The target is a bacterial protein annotated as an antibiotic biosynthesis monooxygenase, possibly a single domain of it. Its binding site combines nonpolar side chains from strands and a loop with a helical stretch rich in lysine and arginine.

Target sequence: MSVTLIAKIKAKQGSEGQLEQAFHDMIKKVRAAEPGCQAYILHKANDDPTQFVWYETYADQAAFDNHRKTEHMKEMGSRIANLLDGRPQIEMLTELDRK

Starting design, a 94-residue minibinder: SKLRRKVYEMLKKAGLSEEEISEILKVVELAEKMAGEEGRKARRKKGEAERKEALEEIVEGFDKVADQMSPESAKFFTMYEGAILFLIDELMKQ

The two are predicted to dock like this:
């Protein structure tokens, strides 16, 4: 069963560039090392430069578990923890259809 | 302890429940024991390899706790785990 989620992560005012850079670096690592990650798509809200939104899909639970246990996930966490404004909002989803 | 308090506040702000934080803090307590005087003596004798083995054990402990969380809570925790491990590593270098 695939795992799909969205994650809304807000940067502290003035930290949005640093947070975005950490996210770009993470995408490179996921692309190189996580074949079980089927989508890892970063968005920024059009009317709020501090608001980032991820759309993520993993082949199964094992791929999701691996993603959260990687060294590059721990590295990103250490870079970004102090850049966040508030609690990330995460919603687990079931994919119903795609083109 | 100062480390326990820092971790508690970090995870509380992240929105983890008191129960989830309590389980994480048990692993932090293990890390503090490893960082104590007996652990420092062993690391001075064996060097960096002992410190790295200790850190790996702590990572395994965090992984086990996160495995028991909801997917949402596990994702929250992993966003902060790296910062916590950095603090633990700094403690073990003393």
């Amino acid at each position: 069963m695939s795992v799909t989620l969205i994650a809304k992560i807000k940067a502290k005012q003035g930290s949005e560039g640093q947070l975005e850079q950490a996210f770009h670096d993470m995408i490179k690592k996921v692309r190189a090392a996580e074949p079980g990650c089927q989508a890892y798509i970063l968005h920024k809200a059009n009317d709020d430069p501090t608001q980032f939104v991820w759309y993520e899909t993993y082949a199964d639970q094992a791929a999701f578990d691996n993603h959260r246990k990687t060294e590059h996930m721990k590295e990103m966490g250490s870079r970004i923890a102090n850049l966040l404004d508030g609690r990330p909002q995460i919603e687990m989803l079931t994919e119903l259809d795609r083109k | 302890s100062k480390l326990r308090r820092k971790v508690y506040e970090m995870l509380k702000k992240a929105g983890l429940s008191e129960e989830e934080i309590s389980e994480i803090l048990k692993v932090v307590e293990l890390a503090e024991k490893m960082a104590g005087e007996e652990g420092r003596k062993a690391r001075r004798k064996k060097g960096e390899a002992e410190r790295k083995e200790a850190l790996e054990e702590i990572v395994e402990g965090f992984d086990k706790v996160a495995d028991q969380m909801s997917p949402e809570s596990a994702k929250f925790f992993t966003m902060y785990e790296g910062a916590i491990l950095f603090l633990i590593d700094e403690l073990m270098k003393q």

The binder's fourth helix lies against the basic stretch, where its Asp67 forms salt bridges with target Arg68 and Lys69. Its fifth helix supplies most other contacts, including a salt bridge from Lys75 to target Glu56. Structures are modelled, and every verdict on binding is a prediction drawn from the computed interface, not a measurement. Each round alters the parent, meaning the best design so far, and all substitutions are in the binder.

## Round 1: Met79Trp/Leu85Tyr

In the fifth helix, Met79 rests against target Ile9 and Pro88, and Leu85 against target Lys74. What happens when both become aromatic?

Prediction: A large loss, with no reliable model of the complex. The rings may be too bulky, but neither is tested alone.

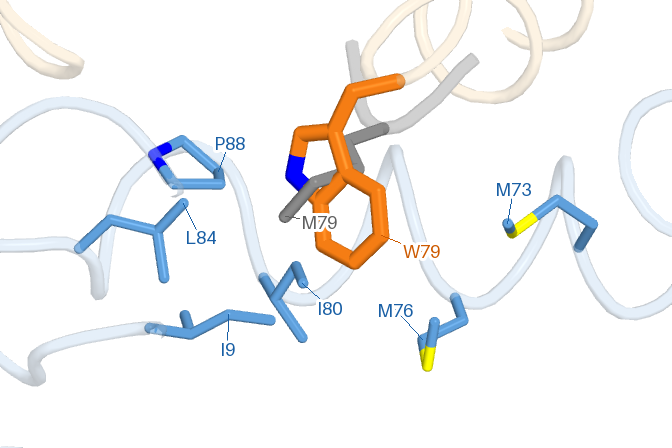
Met79Trp near target Ile9 and Pro88, with the old side chain gray, the new one orange and target residues blue. Each close-up shows one of several predicted models, with close polar atoms joined by dashes; the description keeps to bonds found in a majority of the models.

## Round 2: Met79Leu

Met79 reaches target Ile9 and Pro88 with a flexible, unbranched side chain. How does branched leucine compare?

Prediction: Predicted binding is essentially unchanged, and the parent stays. Leu79 touches the same target residues, suggesting that a nonpolar group of similar size does the same job.

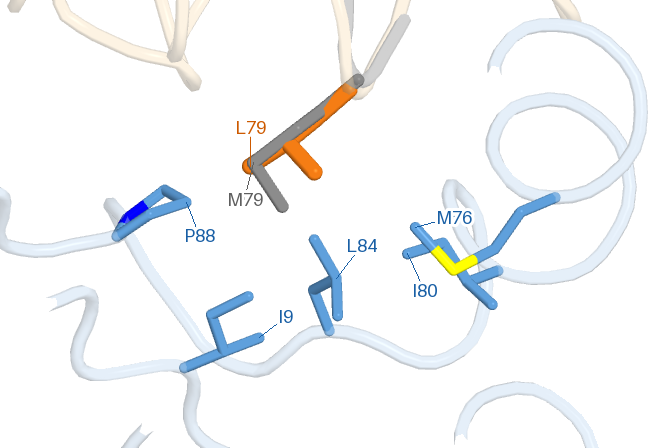
Met79Leu beside target Ile9, Met76 and Pro88.

## Round 3: Asp67Trp/Gly82Trp

Asp67 pairs with target Arg68 and Lys69, while Gly82, in the fifth helix, grazes target Lys74 and Ser78. What does tryptophan do at both positions?

Prediction: The variant scores far below the parent and cannot be placed with confidence. Removing the acid and crowding the space over glycine are both plausible causes.

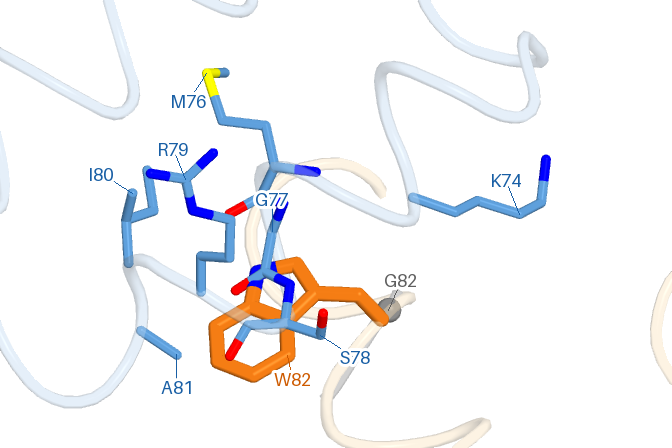
Gly82Trp laid onto the parent's pose, near target Lys74, Gly77 and Ser78.

## Round 4: Glu81Arg/Gly82Asn

Glu81 lies against target Lys74, and neighbouring Gly82 brushes target Lys74 and Ser78. What follows from reversing the charge and adding an amide?

Prediction: The modelled interaction gets much weaker, and its geometry is uncertain. Arginine may repel the target lysine, or asparagine may need room that glycine does not.

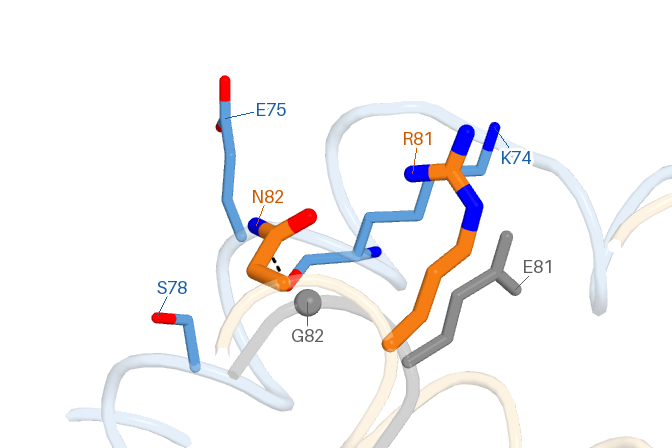
Glu81Arg/Gly82Asn beside target Lys74, Glu75 and Ser78.

## Round 5: Ala14Leu/Gly82Tyr

Ala14, in the first helix, only just reaches target Arg87, and Gly82 skims target Lys74 and Ser78. How do larger residues fare?

Prediction: This is a far poorer predicted binder, without a dependable pose. Every replacement of Gly82 accompanies a large loss, which hints at tight space, although each comes with another substitution.

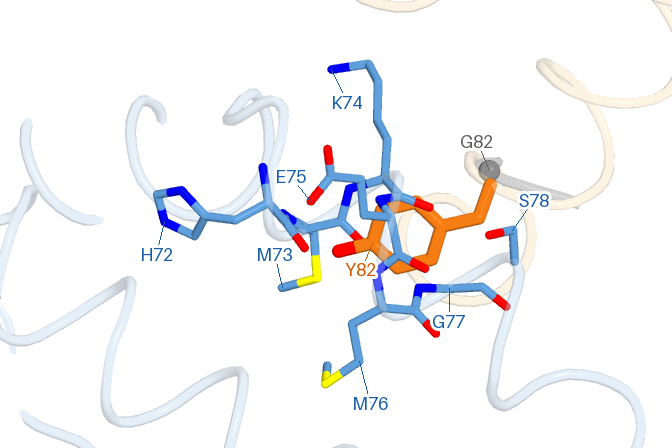
Gly82Tyr laid onto the parent's pose, near target Met73, Lys74 and Ser78.

## Round 6: Thr78Trp/Leu85Gln

Along the fifth helix, Thr78 meets target Arg68 and Leu85 meets target Lys74. What if the first grows and the second turns polar?

Prediction: Predicted binding is sharply reduced, and no clear arrangement emerges. Tryptophan could crowd the arginine, while glutamine may suit the hydrocarbon stem of lysine less well than leucine does.

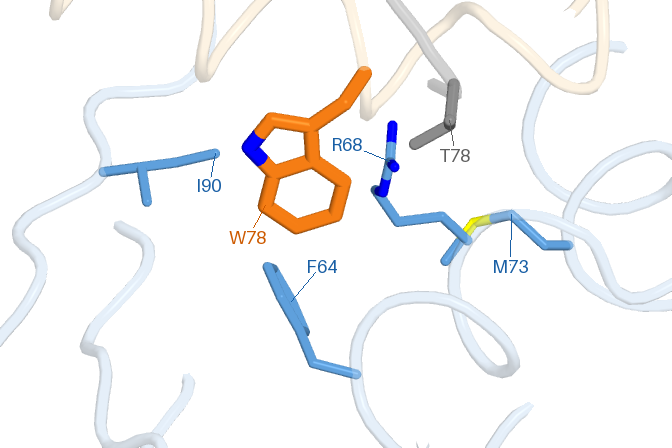
Thr78Trp among target Phe64, Arg68, Met73 and Ile90.

## Round 7: Glu72Arg

Glu72, near the start of the fifth helix, leans on target Ile90. Does swapping this acid for a base matter?

Prediction: It brings a large predicted loss and leaves the pose unresolved. The old packing contact does not explain this, though repulsion from nearby target Arg87 is possible.

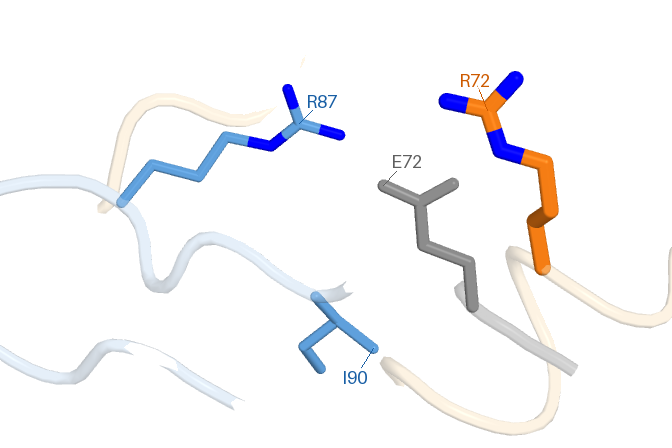
Glu72Arg laid onto the parent's pose, with target Arg87 and Ile90.

## Round 8: Lys13Glu/Met79Tyr

Lys13, in the first helix, makes glancing contact with target Arg87, and Met79 sits on target Ile9 and Pro88. What do an acid and a phenol ring bring?

Prediction: A predicted gain, and both substitutions are carried forward. Tyr79 keeps the old contacts and adds target Met73, Met76 and Ile80, while Glu13 has no lasting partner. The ring plausibly fills this nonpolar patch more fully than methionine or leucine, with less bulk than tryptophan. Still, the pair is tested together, so the charge change may contribute.

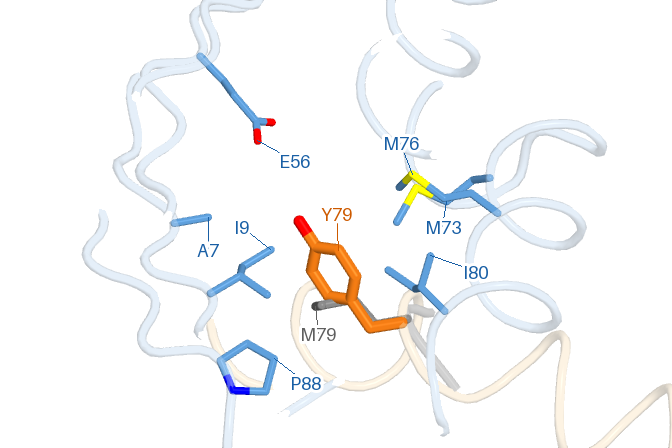
Met79Tyr among target Ile9, Met73, Met76, Ile80 and Pro88.

## Round 9: Asp67Glu/Tyr80Trp

Asp67 bridges to target Arg68 and Lys69, and Tyr80 now rests on target Pro88. What happens when each grows but keeps its chemical class?

Prediction: The variant scores far below the parent. Glu67 loses the salt bridges, Trp80 moves to target Ala81 and Leu84, and binder Asp63 and Glu81 lose their lysine contacts. Elsewhere, binder Glu13 pairs with target Lys12, while target Arg87 gains a salt bridge to binder Glu20 and a backbone hydrogen bond to binder Ala14. These additions apparently cannot replace the hold on the basic stretch.

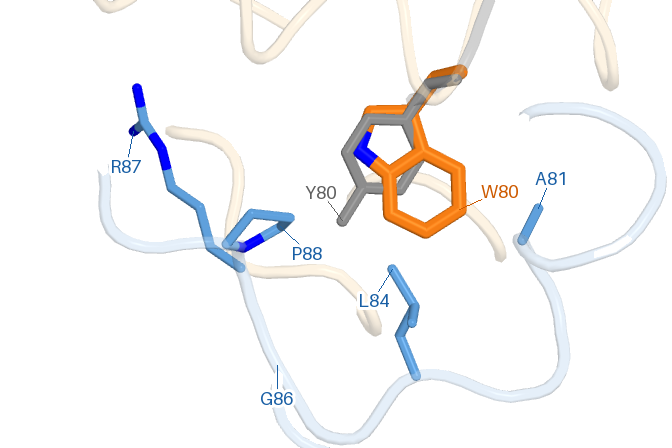
Tyr80Trp near target Ala81, Leu84 and Pro88.

## Round 10: Tyr79Glu

Tyr79 contacts target Ile9, Met73, Met76, Ile80 and Pro88. How does a carboxylate fare there?

Prediction: The modelled interaction gets far weaker, with no trustworthy pose. Burying a charge among nonpolar groups means stripping away its water, a likely cost that methionine, leucine and tyrosine largely avoid.

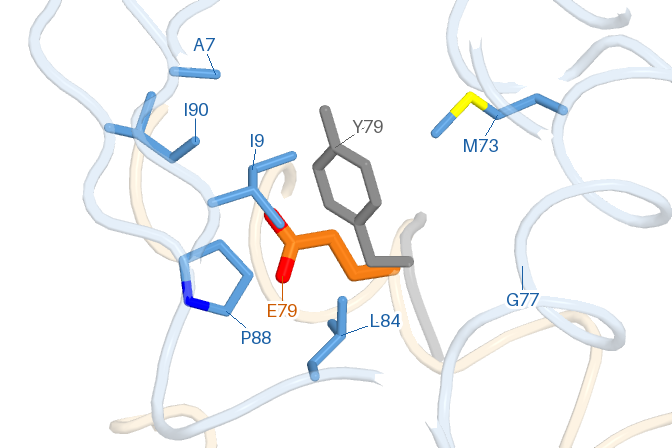
Tyr79Glu laid onto the parent's pose, near target Ile9, Met73 and Pro88.

## Round 11: Thr78Leu

In this parent, Thr78 touches target Arg68 and Met73. What does a larger, nonpolar residue do?

Prediction: Predicted binding is reduced, so threonine stays. Leu78 reaches the same partners, suggesting that its extra volume is awkward to accommodate.

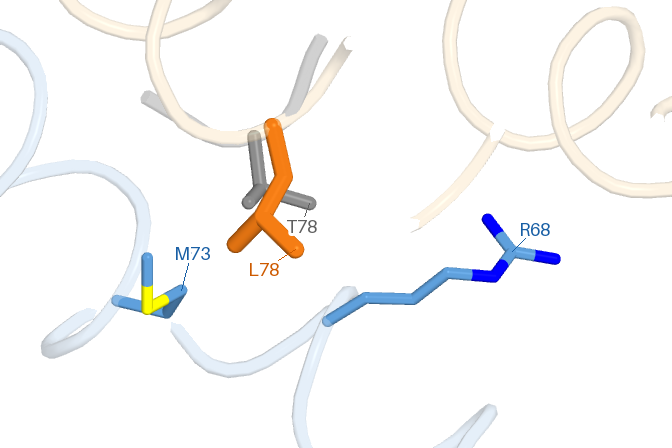
Thr78Leu beside target Arg68 and Met73.

## Round 12: Asp63Ala/Ala83Ile

Asp63, in the fourth helix, lies against target Lys69, while Ala83, in the fifth, lightly brushes target Gly77, Ser78 and Ala81. What if one shrinks and the other grows?

Prediction: The result is a much poorer predicted binder whose placement is uncertain. Isoleucine may push against the target helix, and alanine gives up a polar group near lysine; their effects cannot be separated.

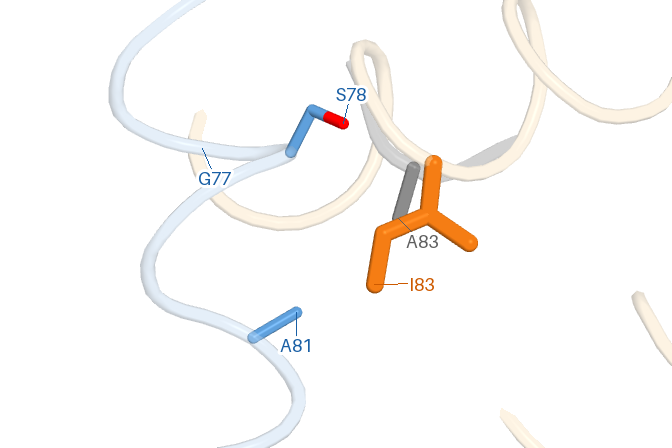
Ala83Ile facing target Gly77, Ser78 and Ala81.

## Round 13: Tyr80Arg/Glu81Ala

Tyr80 covers target Pro88, and Glu81 adjoins target Lys74. How does an arginine and alanine pair compare?

Prediction: It scores far below the parent and yields no convincing complex. Both substitutions make the binder more positive near a basic surface, and losing the ring against proline may also be costly.

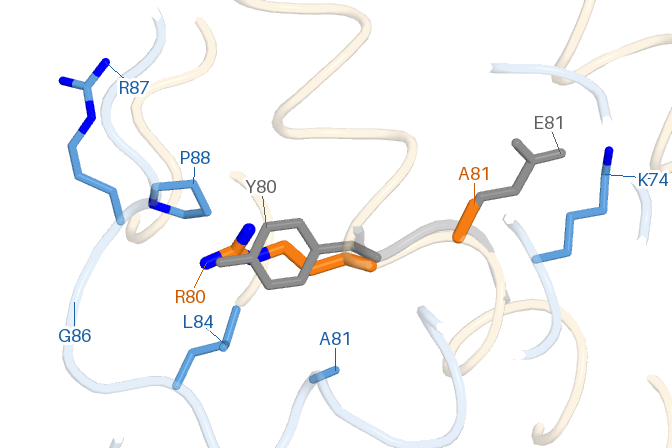
Tyr80Arg/Glu81Ala laid onto the parent's pose, with target Lys74, Arg87 and Pro88.

## Round 14: Asp67Val/Ala74Asp

Asp67 pairs with target Arg68 and Lys69, and binder Ala74 tucks against the same arginine. What comes of moving the acid from the fourth helix to the fifth?

Prediction: A large predicted loss, with the binding mode unclear. Valine cannot form salt bridges, and the new aspartate may be too cramped or poorly aimed to replace them.

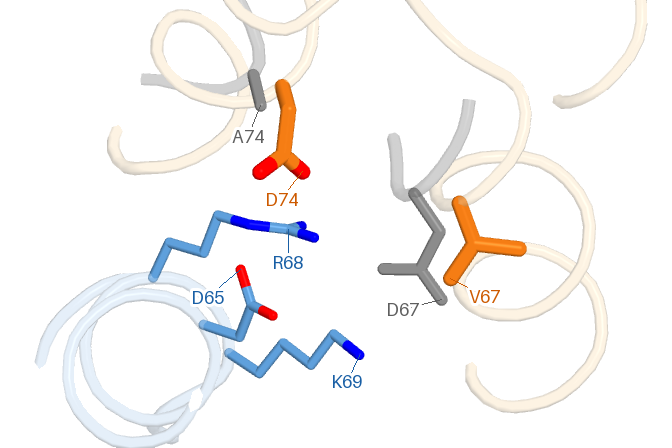
Asp67Val/Ala74Asp laid onto the parent's pose, near target Asp65, Arg68 and Lys69.

## Round 15: Thr78Ser

Thr78 sits against target Arg68 and Met73. What is the effect of removing its methyl group while keeping the hydroxyl?

Prediction: Predicted binding is improved, and Ser78 joins the parent. It keeps both partners, and the gain comes despite binder Asp67 now lying near the like charge of target Asp65. Taken with the leucine result, this suggests a tight spot where a smaller residue settles more easily.

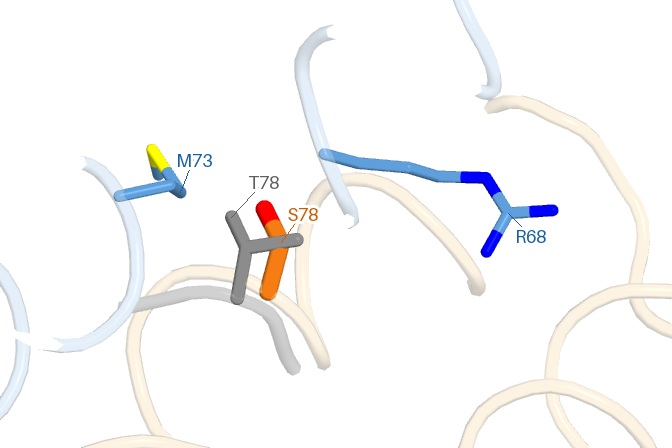
Thr78Ser beside target Arg68 and Met73.

## Round 16: Asp63Asn/Phe76Thr

Asp63 touches target Lys69, and Phe76, in the fifth helix, spans target Pro88 and Ile90. What follows from neutralizing the acid and trading the ring for threonine?

Prediction: The modelled interaction gets stronger, and both substitutions are kept. Asn63 still meets target Lys69, Thr76 retains only target Pro88, and Tyr80 gains target Leu84. Binder Lys75, Tyr79 and Glu81 lose contact with target Leu5, Met73 and Lys74, respectively. The helix may seat differently, but the contacts do not explain the gain or show which substitution drives it.

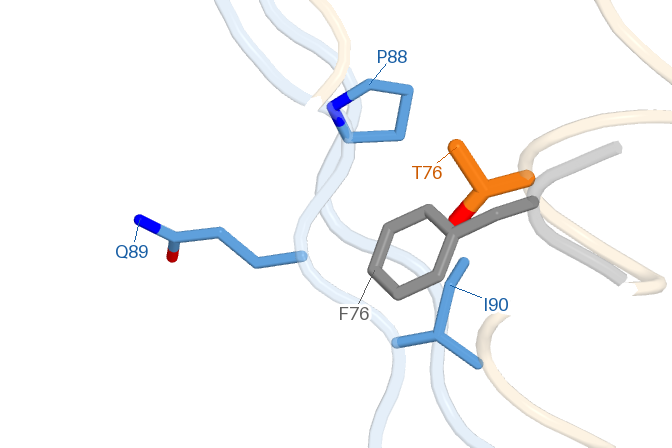
Phe76Thr near target Pro88, Gln89 and Ile90.

## Round 17: Ser78Gln

Ser78 nestles against target Arg68 and Met73. How does a longer polar side chain fare?

Prediction: Predicted binding is greatly reduced, and the pose becomes unreliable. Both polar glutamine and nonpolar leucine lose to smaller residues here, so size is the likely constraint.

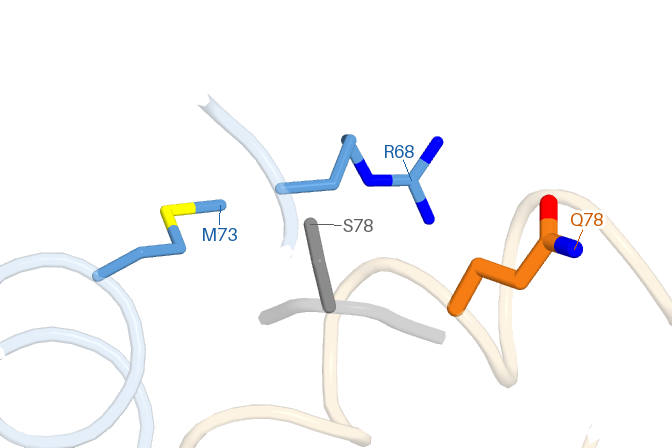
Ser78Gln beside target Arg68 and Met73.

## Round 18: Ala66Asp/Glu72Ile

Ala66, in the fourth helix, grazes target Arg68, and Glu72 lies on target Ile90 and Met92. What if an acid is placed near the arginine and a hydrocarbon near the nonpolar pair?

Prediction: The variant scores far below the parent. The binder shifts, and neither new residue holds a steady contact. Binder Asp67, Thr76 and Tyr80 part from target Arg68, Pro88 and Leu84, respectively. One or both substitutions seem to disturb the seating of the whole interface.

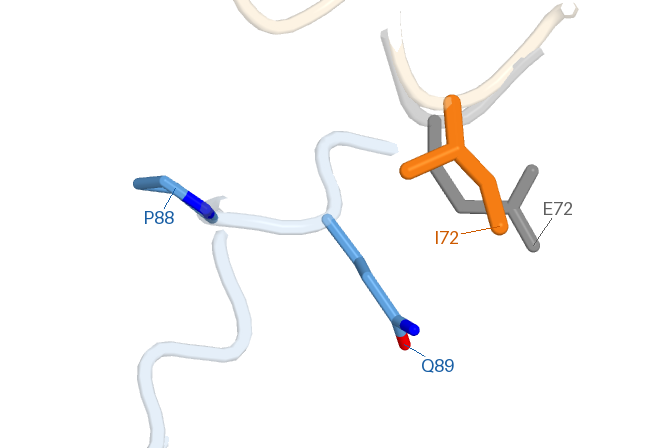
Glu72Ile near target Pro88 and Gln89, with the parent laid onto the new pose.

## Round 19: Pro71Ile

Pro71, at the start of the fifth helix, touches target Met92. What does isoleucine change?

Prediction: The variant scores about level with the parent, so proline stays. Ile71 keeps target Met92 and adds target Phe64, showing that an extra contact need not bring a predicted gain.

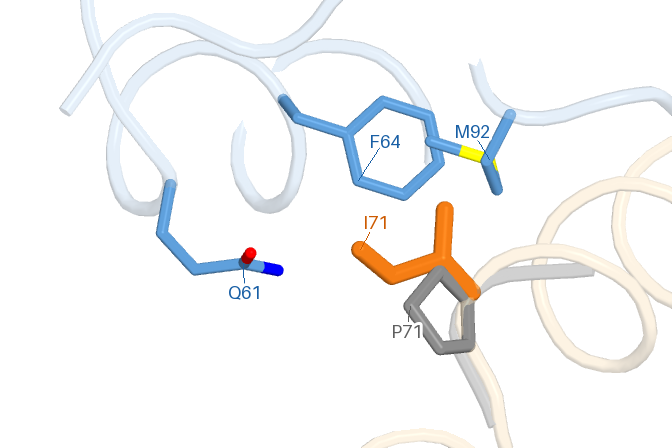
Pro71Ile near target Gln61, Phe64 and Met92.

## The resulting design

The best design is the one from round 16. It carries Lys13Glu/Asp63Asn/Phe76Thr/Thr78Ser/Met79Tyr and is a far better predicted binder than the start, with a confidently modelled interface.

Final sequence: SKLRRKVYEMLKEAGLSEEEISEILKVVELAEKMAGEEGRKARRKKGEAERKEALEEIVEGFNKVADQMSPESAKTFSYYEGAILFLIDELMKQ

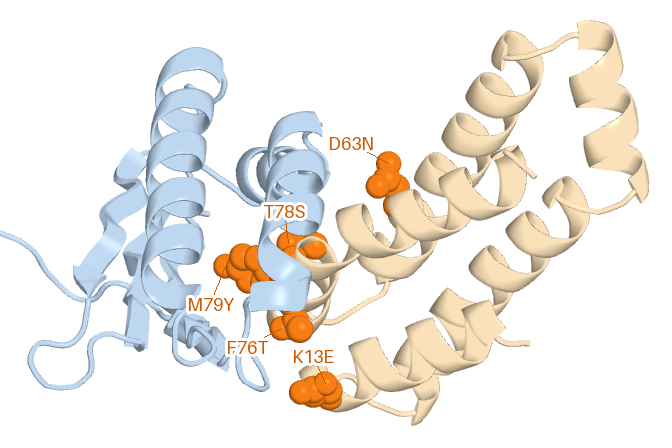
The final complex, with the target pale blue, the binder pale orange and side chains that differ from the start as orange spheres.

## What this target wants

The predictions favor a helix that presents an uncharged, largely nonpolar side chain at binder position 79 to target Ile9, Met76 and Pro88, with tyrosine in the best design. Beside it, Tyr80 covers target Ala81, Leu84 and Pro88, while position 78 does best with small serine against target Arg68 and Met73. Asn63 and Thr76 are favored as a pair, and position 71 accepts proline or isoleucine.

Around this centre, the best model keeps binder Asp67 paired with target Arg68 and Lys69, Glu72 on target Ile90 and Met92, and Leu85 on target Lys74. Binder Lys75 bonds to target Glu56 and His67, though no round tests it.

The predictions argue most directly against an acid at binder position 79, larger residues at 78 and arginine at 72. With less certainty, because the evidence comes from paired substitutions, they favor retaining Asp67, keeping Ala74, Gly82 and Ala83 small, and avoiding added positive charge opposite the target's lysines and arginines.